Q: What is the target?

A: Immunity protein 8 from Neisseriaceae, possibly just one domain of it.

Q: And the site?

A: Mostly strands, including the one near its N-terminus, with neighbouring loops and a helix. It mixes hydrophobic patches with acidic side chains.

Q: Here is the target sequence: MAKAIEIISPNEIYSDLIFKDPVPPHTIEYKMINLELKAINLYDCAFEDFVPEIKDNFCVGIDLDIGTDDSDAADIFSVRICSPKWILHNCFQNQRVKWGAGMMIMNEFNHSVIKSEIEKILKECSKETWEKSLTYLLRFFSWEFEDYQC

And the starting design, a 93-residue minibinder: GRIIFVDADAPDYLRALVRALLAREGITPDFVSQEGNKITLRYRRPGEEEVRRARVVAPLHREVDGEPVDRLRFYLSDEERLTFYVRPAPLDN

The two are predicted to dock like this:
């Protein structure tokens, strides 16, 4: 039997996120959100299996499924992991300046260092609300809905 | 939104959903492997002879307006990513 499935645009999801703000109570206890890395994904293969062809000359895009420890839900955040050698050879052919936004720069690719650094950042970005935590996350990562912000 | 039809009783609903979504992009996939919610497939763009590989991660559940929404993320290359957000259609009977 055929099931009808609706494809929802990112605009519809983003609008729902911003227009459902609760009214703050007069008395609240502050609870810190615990951001949690649910998964790391990329094109080539599973993250744990990825090895750059050249250990100190690479640039690979990764996606991070980031949510809270009390839910299975997560948003997609993105960053490129680049070595200085790759940046030197690839970023200055047509420009004198490269801004490093959205980059994690490391000299040699290492899975545990990458994961440890991301988890450290998530701990530092964990604030009282998702909205506040998101503000800090955007200093390091691109967010799947950032192009729909006003 | 956009409506697609997927066989709800298919023995592999996730592959049926991925096939239906890619059909809207003019792509017929050849499924290579699946491990849980992760699919590797091959495809060819219309008019091209080059066989390409994609990875699909799906679903990661969200709620929108109190209703479940599934997310499917397609990795077409290191730089090319495509995302679909899907739910049951509100007028399916």
């Amino acid at each position: 039997m055929a099931k009808a499935i609706e494809i929802i645009s990112p605009n519809e999801i983003y609008s729902d996120l911003i227009f459902k703000d609760p009214v703050p109570p007069h008395t609240i206890e502050y609870k810190m959100i615990n951001l949690e890395l649910k998964a790391i994904n990329l094109y080539d293969c599973a993250f744990e299996d990825f090895v750059p062809e050249i250990k100190d000359n690479f640039c690979v895009g990764i996606d991070l499924d980031i949510g809270t420890d009390d839910s299975d839900a997560a948003d997609i955040f993105s960053v490129r992991i680049c070595s200085p050698k790759w940046i030197l050879h690839n970023c200055f052919q047509n420009q004198r300046v490269k801004w490093g936004a959205g980059m994690m720069i490391m000299n040699e690719f290492n899975h545990s260092v990458i994961k440890s650094e991301i988890e450290k950042i998530l701990k530092e970005c964990s604030k009282e609300t998702w909205e506040k935590s998101l503000t800090y996350l955007l200093r390091f990562f691109s967010w799947e809905f950032e192009d729909y912000q006003c | 939104g956009r409506i697609i039809f997927v066989d709800a009783d298919a023995p592999d609903y996730l592959r049926a959903l991925v096939r239906a979504l890619l059909a809207r992009e003019g792509i017929t996939p050849d499924f290579v492997s699946q491990e849980g919610n992760k699919i590797t497939l091959r495809y060819r763009r219309p008019g091209e002879e080059e066989v390409r590989r994609a990875r699909v991660v799906a679903p990661l559940h969200r709620e929108v307006d109190g209703e479940p929404v599934d997310r499917l993320r397609f990795y077409l290359s290191d730089e090319e990513r495509l995302t679909f957000y899907v739910r049951p259609a509100p007028l399916d009977n």

How certain are the answers?

A: All structures and outcomes here are computed, and none has been checked by experiment.

Q: In the opening round, is R62E+D92E predicted to improve on the starting design?

A: No, it is a step backward. On binder strand 4, Arg62 forms a salt bridge with target Asp75. Glutamate hydrogen-bonds to the backbone of target Ala74 but puts like charges together, a plausible cost. Binder loop position 92 only grazes the target either way.

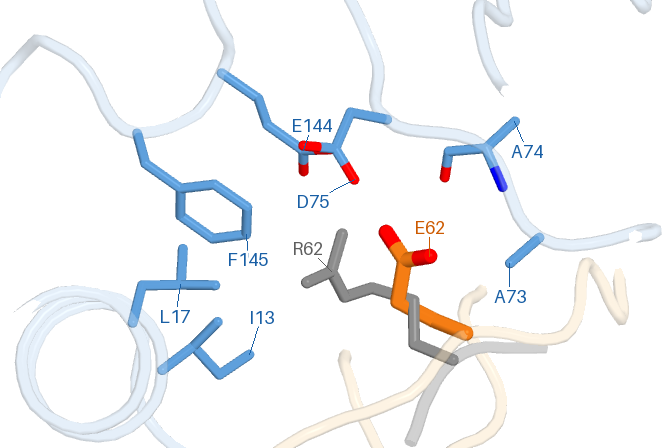
R62E near target Ala74 and Asp75, with the old side chain gray, the new one orange and target residues blue. Each close-up shows one of several predicted models, with close polar atoms joined by dashes; a bond that most other predictions lack is treated as absent in the text.

Q: Can I4L+Y75N be regarded as beneficial?

A: No, the model finds it detrimental. Tyr75, on binder strand 5, lies against target Asn41, Leu42 and Tyr43 and hydrogen-bonds to Asp63. The smaller asparagine reaches only Tyr43. On binder strand 1, Leu4 keeps its backbone bond to target Ile5 but stops packing there. Either loss could matter.

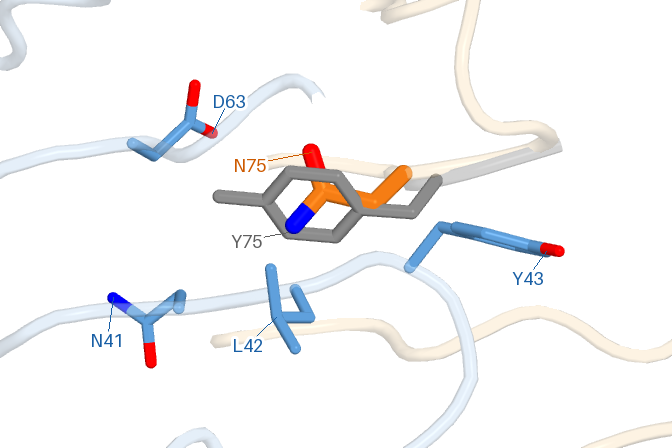
Y75N with target Asn41, Leu42, Tyr43 and Asp63.

Q: Does P59R+A89V bind more poorly than the starting design?

A: No, it is predicted to bind more strongly, and becomes the best design so far. Pro59, on binder strand 4, has no lasting contact, whereas arginine forms a salt bridge with target Asp65 and hydrogen-bonds to the Asp72 backbone. In the binder's final loop, valine extends alanine's packing from target Ala4 to Ile5 and Glu6. Either swap or both could be responsible.

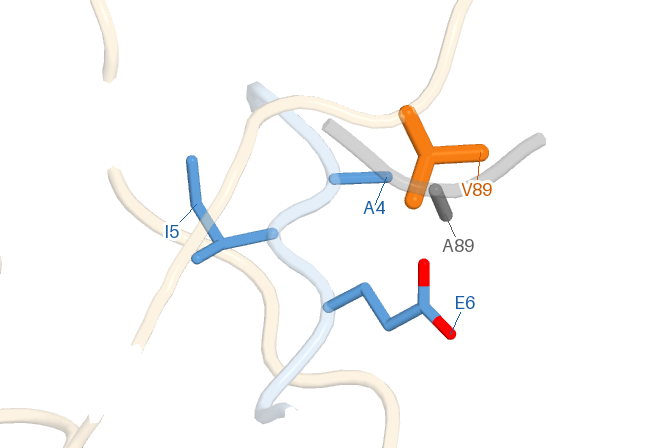
A89V with target Ala4, Ile5 and Glu6.

Q: Is R87V an improvement on the best design so far?

A: No, predicted binding is roughly equal. On binder strand 6, valine gives up arginine's salt bridge to target Glu6 but keeps the backbone bond there and the packing on Ile8. The bridge seems dispensable.

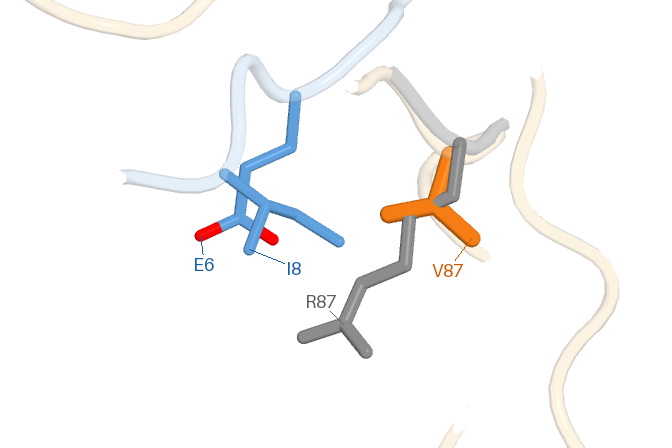
R87V with target Glu6 and Ile8.

Q: Does R73L benefit binding?

A: No, it is very detrimental in the prediction. Arg73, on binder strand 5, pairs with target Asp63 and rests on Ile76. Leucine, shorter and uncharged, hardly reaches either. Binder Asp78 and Arg81 also lose their bonds to the target's Gly61 backbone, so Arg73 may steady this whole polar cluster.

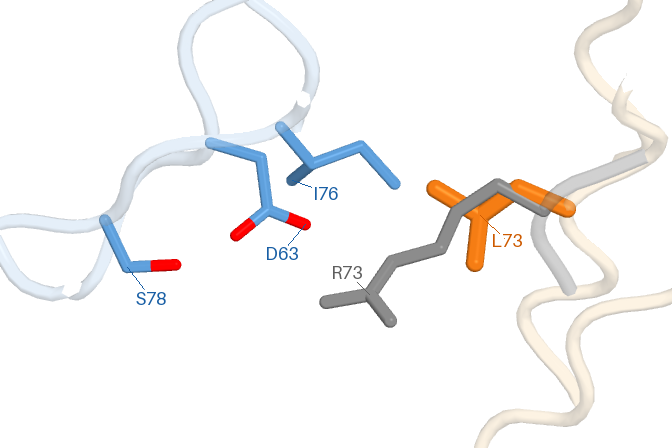
R73L with target Asp63, Ile76 and Ser78.

Q: Does R87I weaken binding?

A: No, computed binding is comparable. Like valine, isoleucine keeps the backbone bond to target Glu6 and covers Ile8, again suggesting that this position needs no charge.

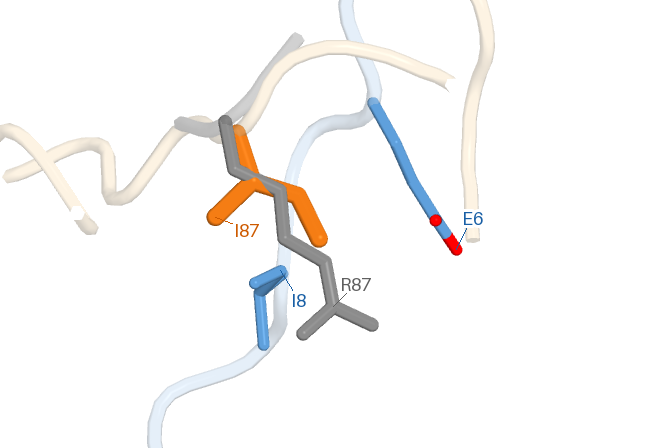
R87I with target Glu6 and Ile8.

Q: Would R59L+Y75G be an improvement?

A: No, the prediction is a large step backward. Binder Leu59 still touches target Asp65 and Ala74 but cannot form a salt bridge. Glycine at binder position 75 removes the ring that covers target Asn41 to Tyr43, along with its bond to Asp63. The two effects cannot be separated.

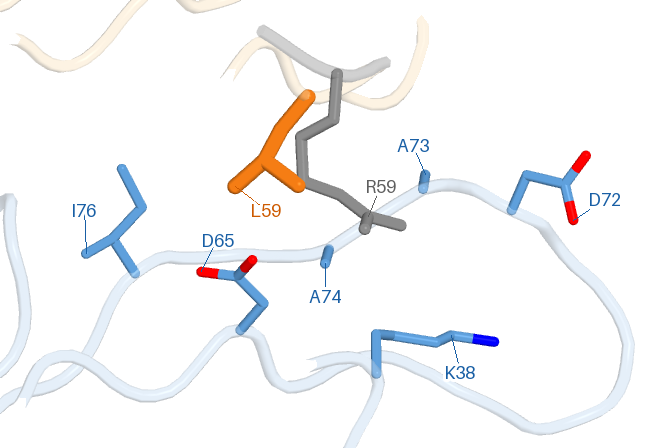
R59L with target Lys38, Asp65, Asp72 and Ala74.

Q: Is H61V beneficial?

A: No, it is inconsequential in the model. His61, on binder strand 4, contacts target Ile13, Asp75 and Phe145 and hydrogen-bonds to the Ala74 backbone. Valine retains only Phe145, but binder Leu60 picks up a backbone bond to Ala74, which may compensate.

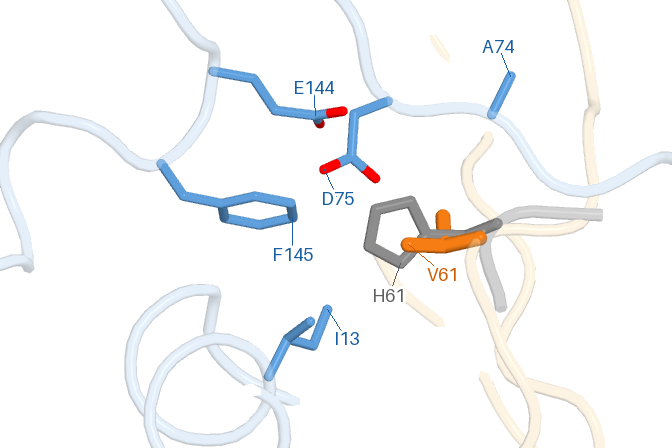
H61V with target Ile13, Ala74, Asp75 and Phe145.

Q: Does R59W+Y85L bind more poorly than the best design so far?

A: Yes, that is the prediction. Binder Trp59 loses the salt bridge and only brushes target Asp65. On binder strand 6, Tyr85 packs against target Ile13 and Phe145 and hydrogen-bonds to Glu144. Leucine, with no hydroxyl, keeps Phe145 and the backbone bond to Ile8 but loses the rest.

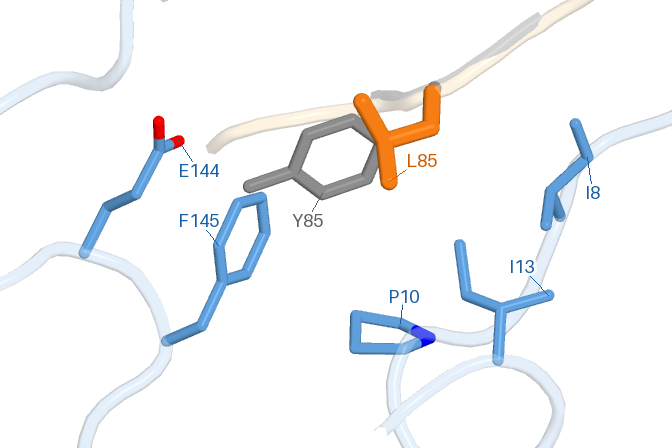
Y85L with target Ile8, Ile13, Glu144 and Phe145.

Q: Does A8Y+R59W improve on the best design so far?

A: No, the two are modelled as roughly equal. Here binder Trp59 lies against target Lys38, Asp65, Asp72 and Ala74. In the loop after binder strand 1, Tyr8 keeps alanine's backbone bond and adds packing along target Met1 to Lys3. This may offset the missing salt bridge. It also casts suspicion on Y85L in the previous round, though tryptophan sits differently there.

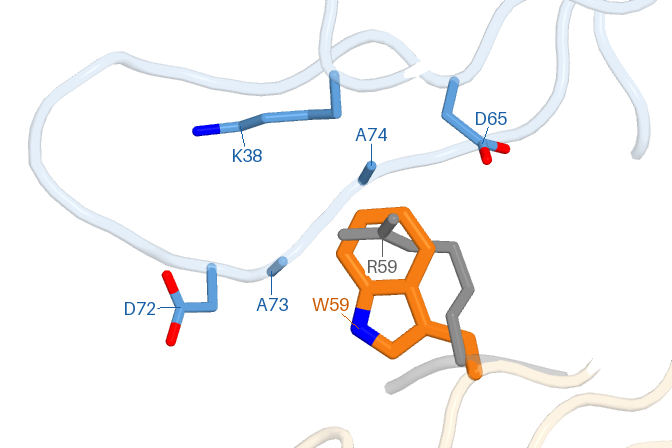
R59W with target Lys38, Asp65, Asp72 and Ala74.

Q: Can R24Y+R62H be counted as beneficial?

A: No, its predicted effect is negligible. On the binder's helix, tyrosine loses Arg24's contact with target Ile7. Binder His62 loses target Leu17 and the salt bridge to Asp75. New contacts from the binder's N-terminus to target Glu6 and Ile7 may balance these losses.

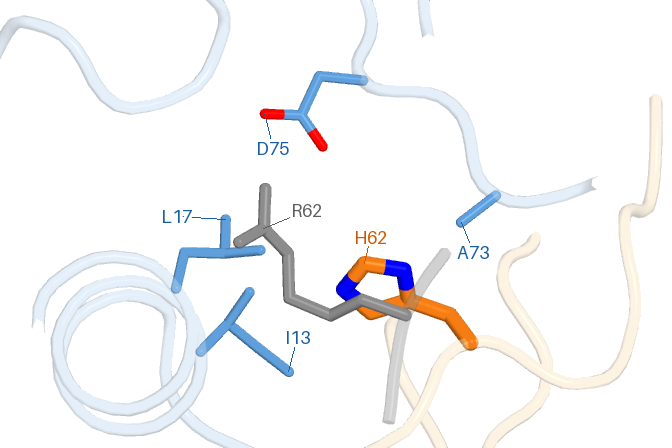
R62H with target Ile13, Leu17, Ala73 and Asp75.

Q: Does H61A make binding poorer?

A: No, predicted binding is stronger, making this the best design so far. Alanine sheds histidine's side-chain contacts but keeps the backbone bond to target Ala74, which Val61 does not. Binder Tyr85 also gains packing on target Ile8. A small residue may let the backbone settle better, though the contacts do not fully explain the gain.

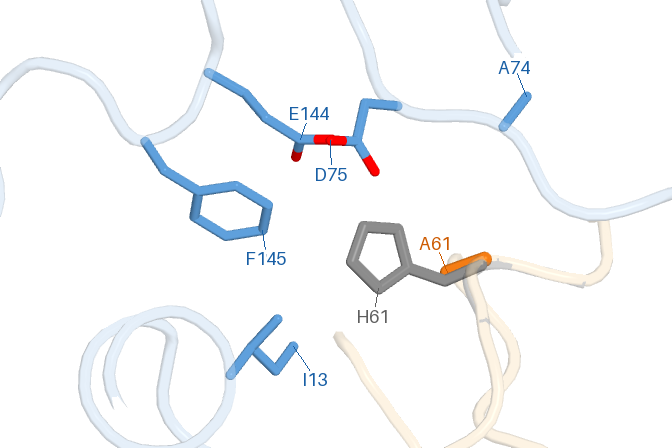
H61A with target Ile13, Ala74, Asp75 and Phe145.

Q: Is S77A an improvement?

A: No, it is a large step backward in the model. Binder Ser77 only skims target Tyr43, so its own contacts explain little. With alanine, however, binder Asp78 loses target Gly61 and Arg80, and binder Arg81 loses Gly61. The serine hydroxyl may hold this loop in shape.

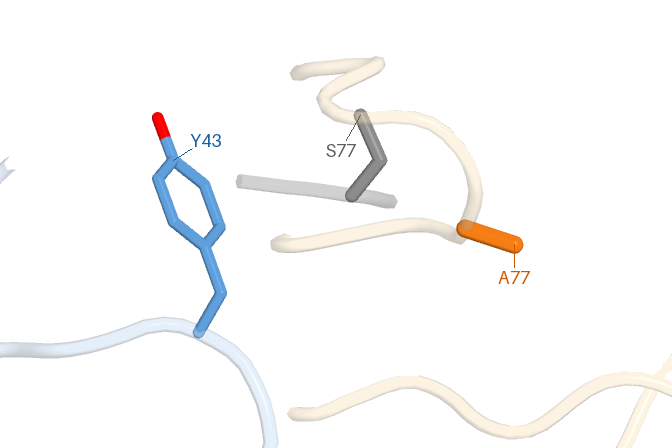
S77A with target Tyr43.

Q: Does R71H help the binder engage the target?

A: No, it is predicted to be detrimental. Arg71, on binder strand 5, forms a salt bridge with target Asp65 and hydrogen-bonds to the Ala74 backbone. Histidine keeps only the packing on target Ile76, probably because it is shorter and mostly uncharged.

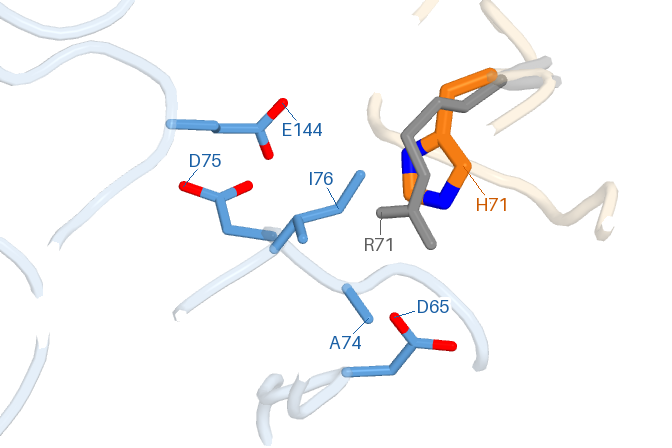
R71H with target Asp65, Ala74 and Ile76.

Q: Is R62D+Y75E a poorer binder than the best design so far?

A: Yes, it is predicted to be far poorer, and the model cannot place it reliably, so its contacts are unknown. Both swaps introduce acids where the old side chains meet target acids, Asp75 and Asp63 respectively. Repulsion is a plausible cause.

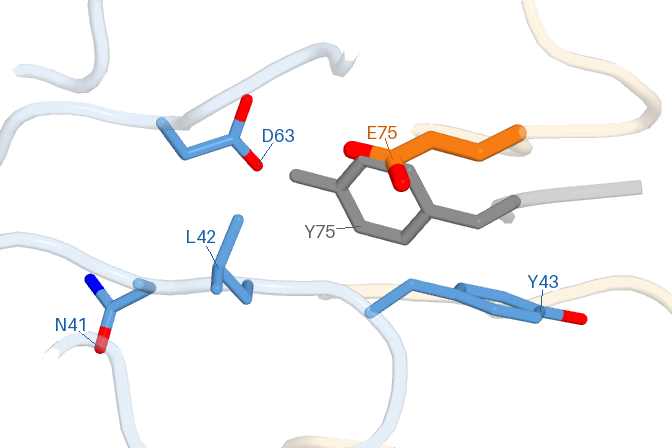
Y75E with target Asn41, Leu42, Tyr43 and Asp63.

Q: Does V69I+D78E mark an improvement?

A: No, the computed result is a step backward. On binder strand 5, isoleucine extends valine's packing from target Ile8 to Ile13. In the binder's loop, Glu78 loses aspartate's bond to the target's Gly61 backbone and its salt bridge with Arg80. The charge is unchanged, so length may be the problem, although neither swap is tried alone.

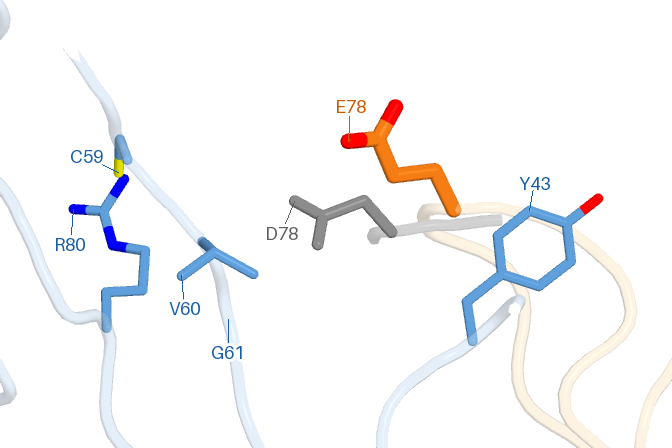
D78E with target Tyr43, Gly61 and Arg80.

Q: Is K38V+R55K beneficial?

A: No, the prediction has it as detrimental. On binder strand 3, valine loses Lys38's faint contact with target Asn41. On strand 4, Lys55 keeps arginine's bond to the target's Leu42 backbone and trades packing on Cys45 for a hydrogen bond. The clearer losses lie elsewhere, as binder Asp78 and Arg81 lose their salt bridges to target Arg80 and Asp63.

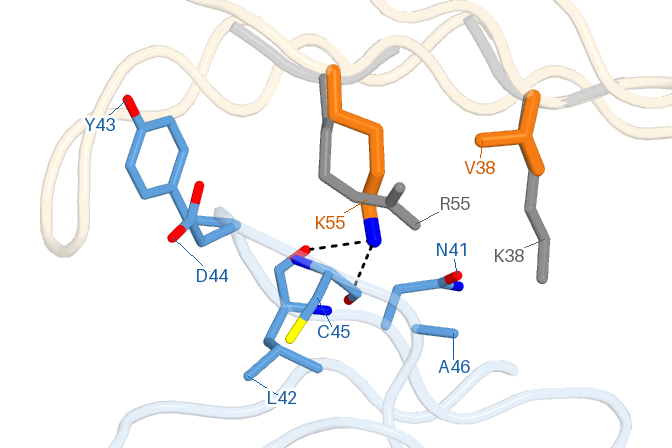
R55K and K38V with target Asn41, Leu42 and Cys45.

Q: Does I3V bind more poorly than the best design so far?

A: No, expected binding is comparable. On binder strand 1, valine packs against target Ala4 instead of Glu6. Both side chains are branched and hydrophobic, and either seems to suit.

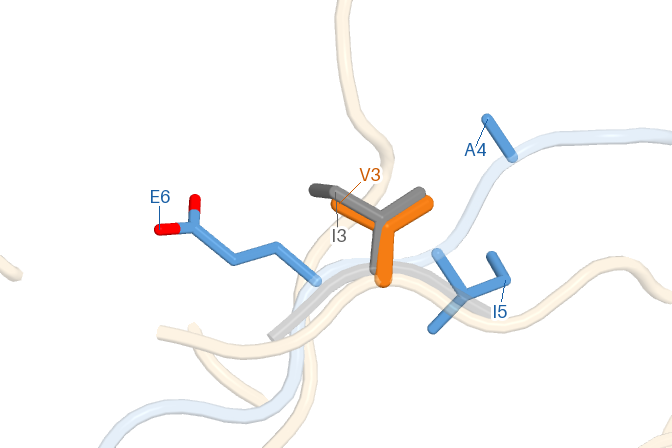
I3V with target Ala4, Ile5 and Glu6.

Q: Which design is best overall?

A: The one carrying P59R+A89V+H61A. It is predicted to bind far better than the start, with a confidently modelled interface.

Its sequence is: GRIIFVDADAPDYLRALVRALLAREGITPDFVSQEGNKITLRYRRPGEEEVRRARVVARLAREVDGEPVDRLRFYLSDEERLTFYVRPVPLDN

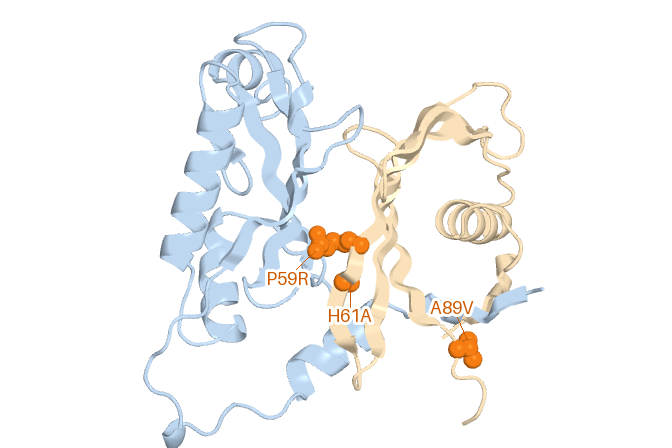
The final complex, with the target pale blue, the binder pale orange and the side chains that differ from the start as orange spheres.

Q: What does this target want from a binder?

A: The predictions favor backbone pairing along target Met1 to Ile8, with hydrophobic support such as binder Ile4 and Val89. They favor arginines facing the target's acids: binder Arg73 at Asp63, Arg71 at Asp65 and probably Arg59 beside it. They also favor alanine at binder position 61, and Ser77 with Asp78 in the loop meeting target Gly61 and Arg80. Tyrosines at binder positions 75 and 85 appear worth keeping, though that evidence comes from paired swaps.

Binder positions 3 and 87 tolerate the branched hydrophobic residues tried. The predictions argue against acids at binder positions 62 and 75, shorter or uncharged replacements for Arg71 and Arg73, and even small disturbances to the Ser77 loop.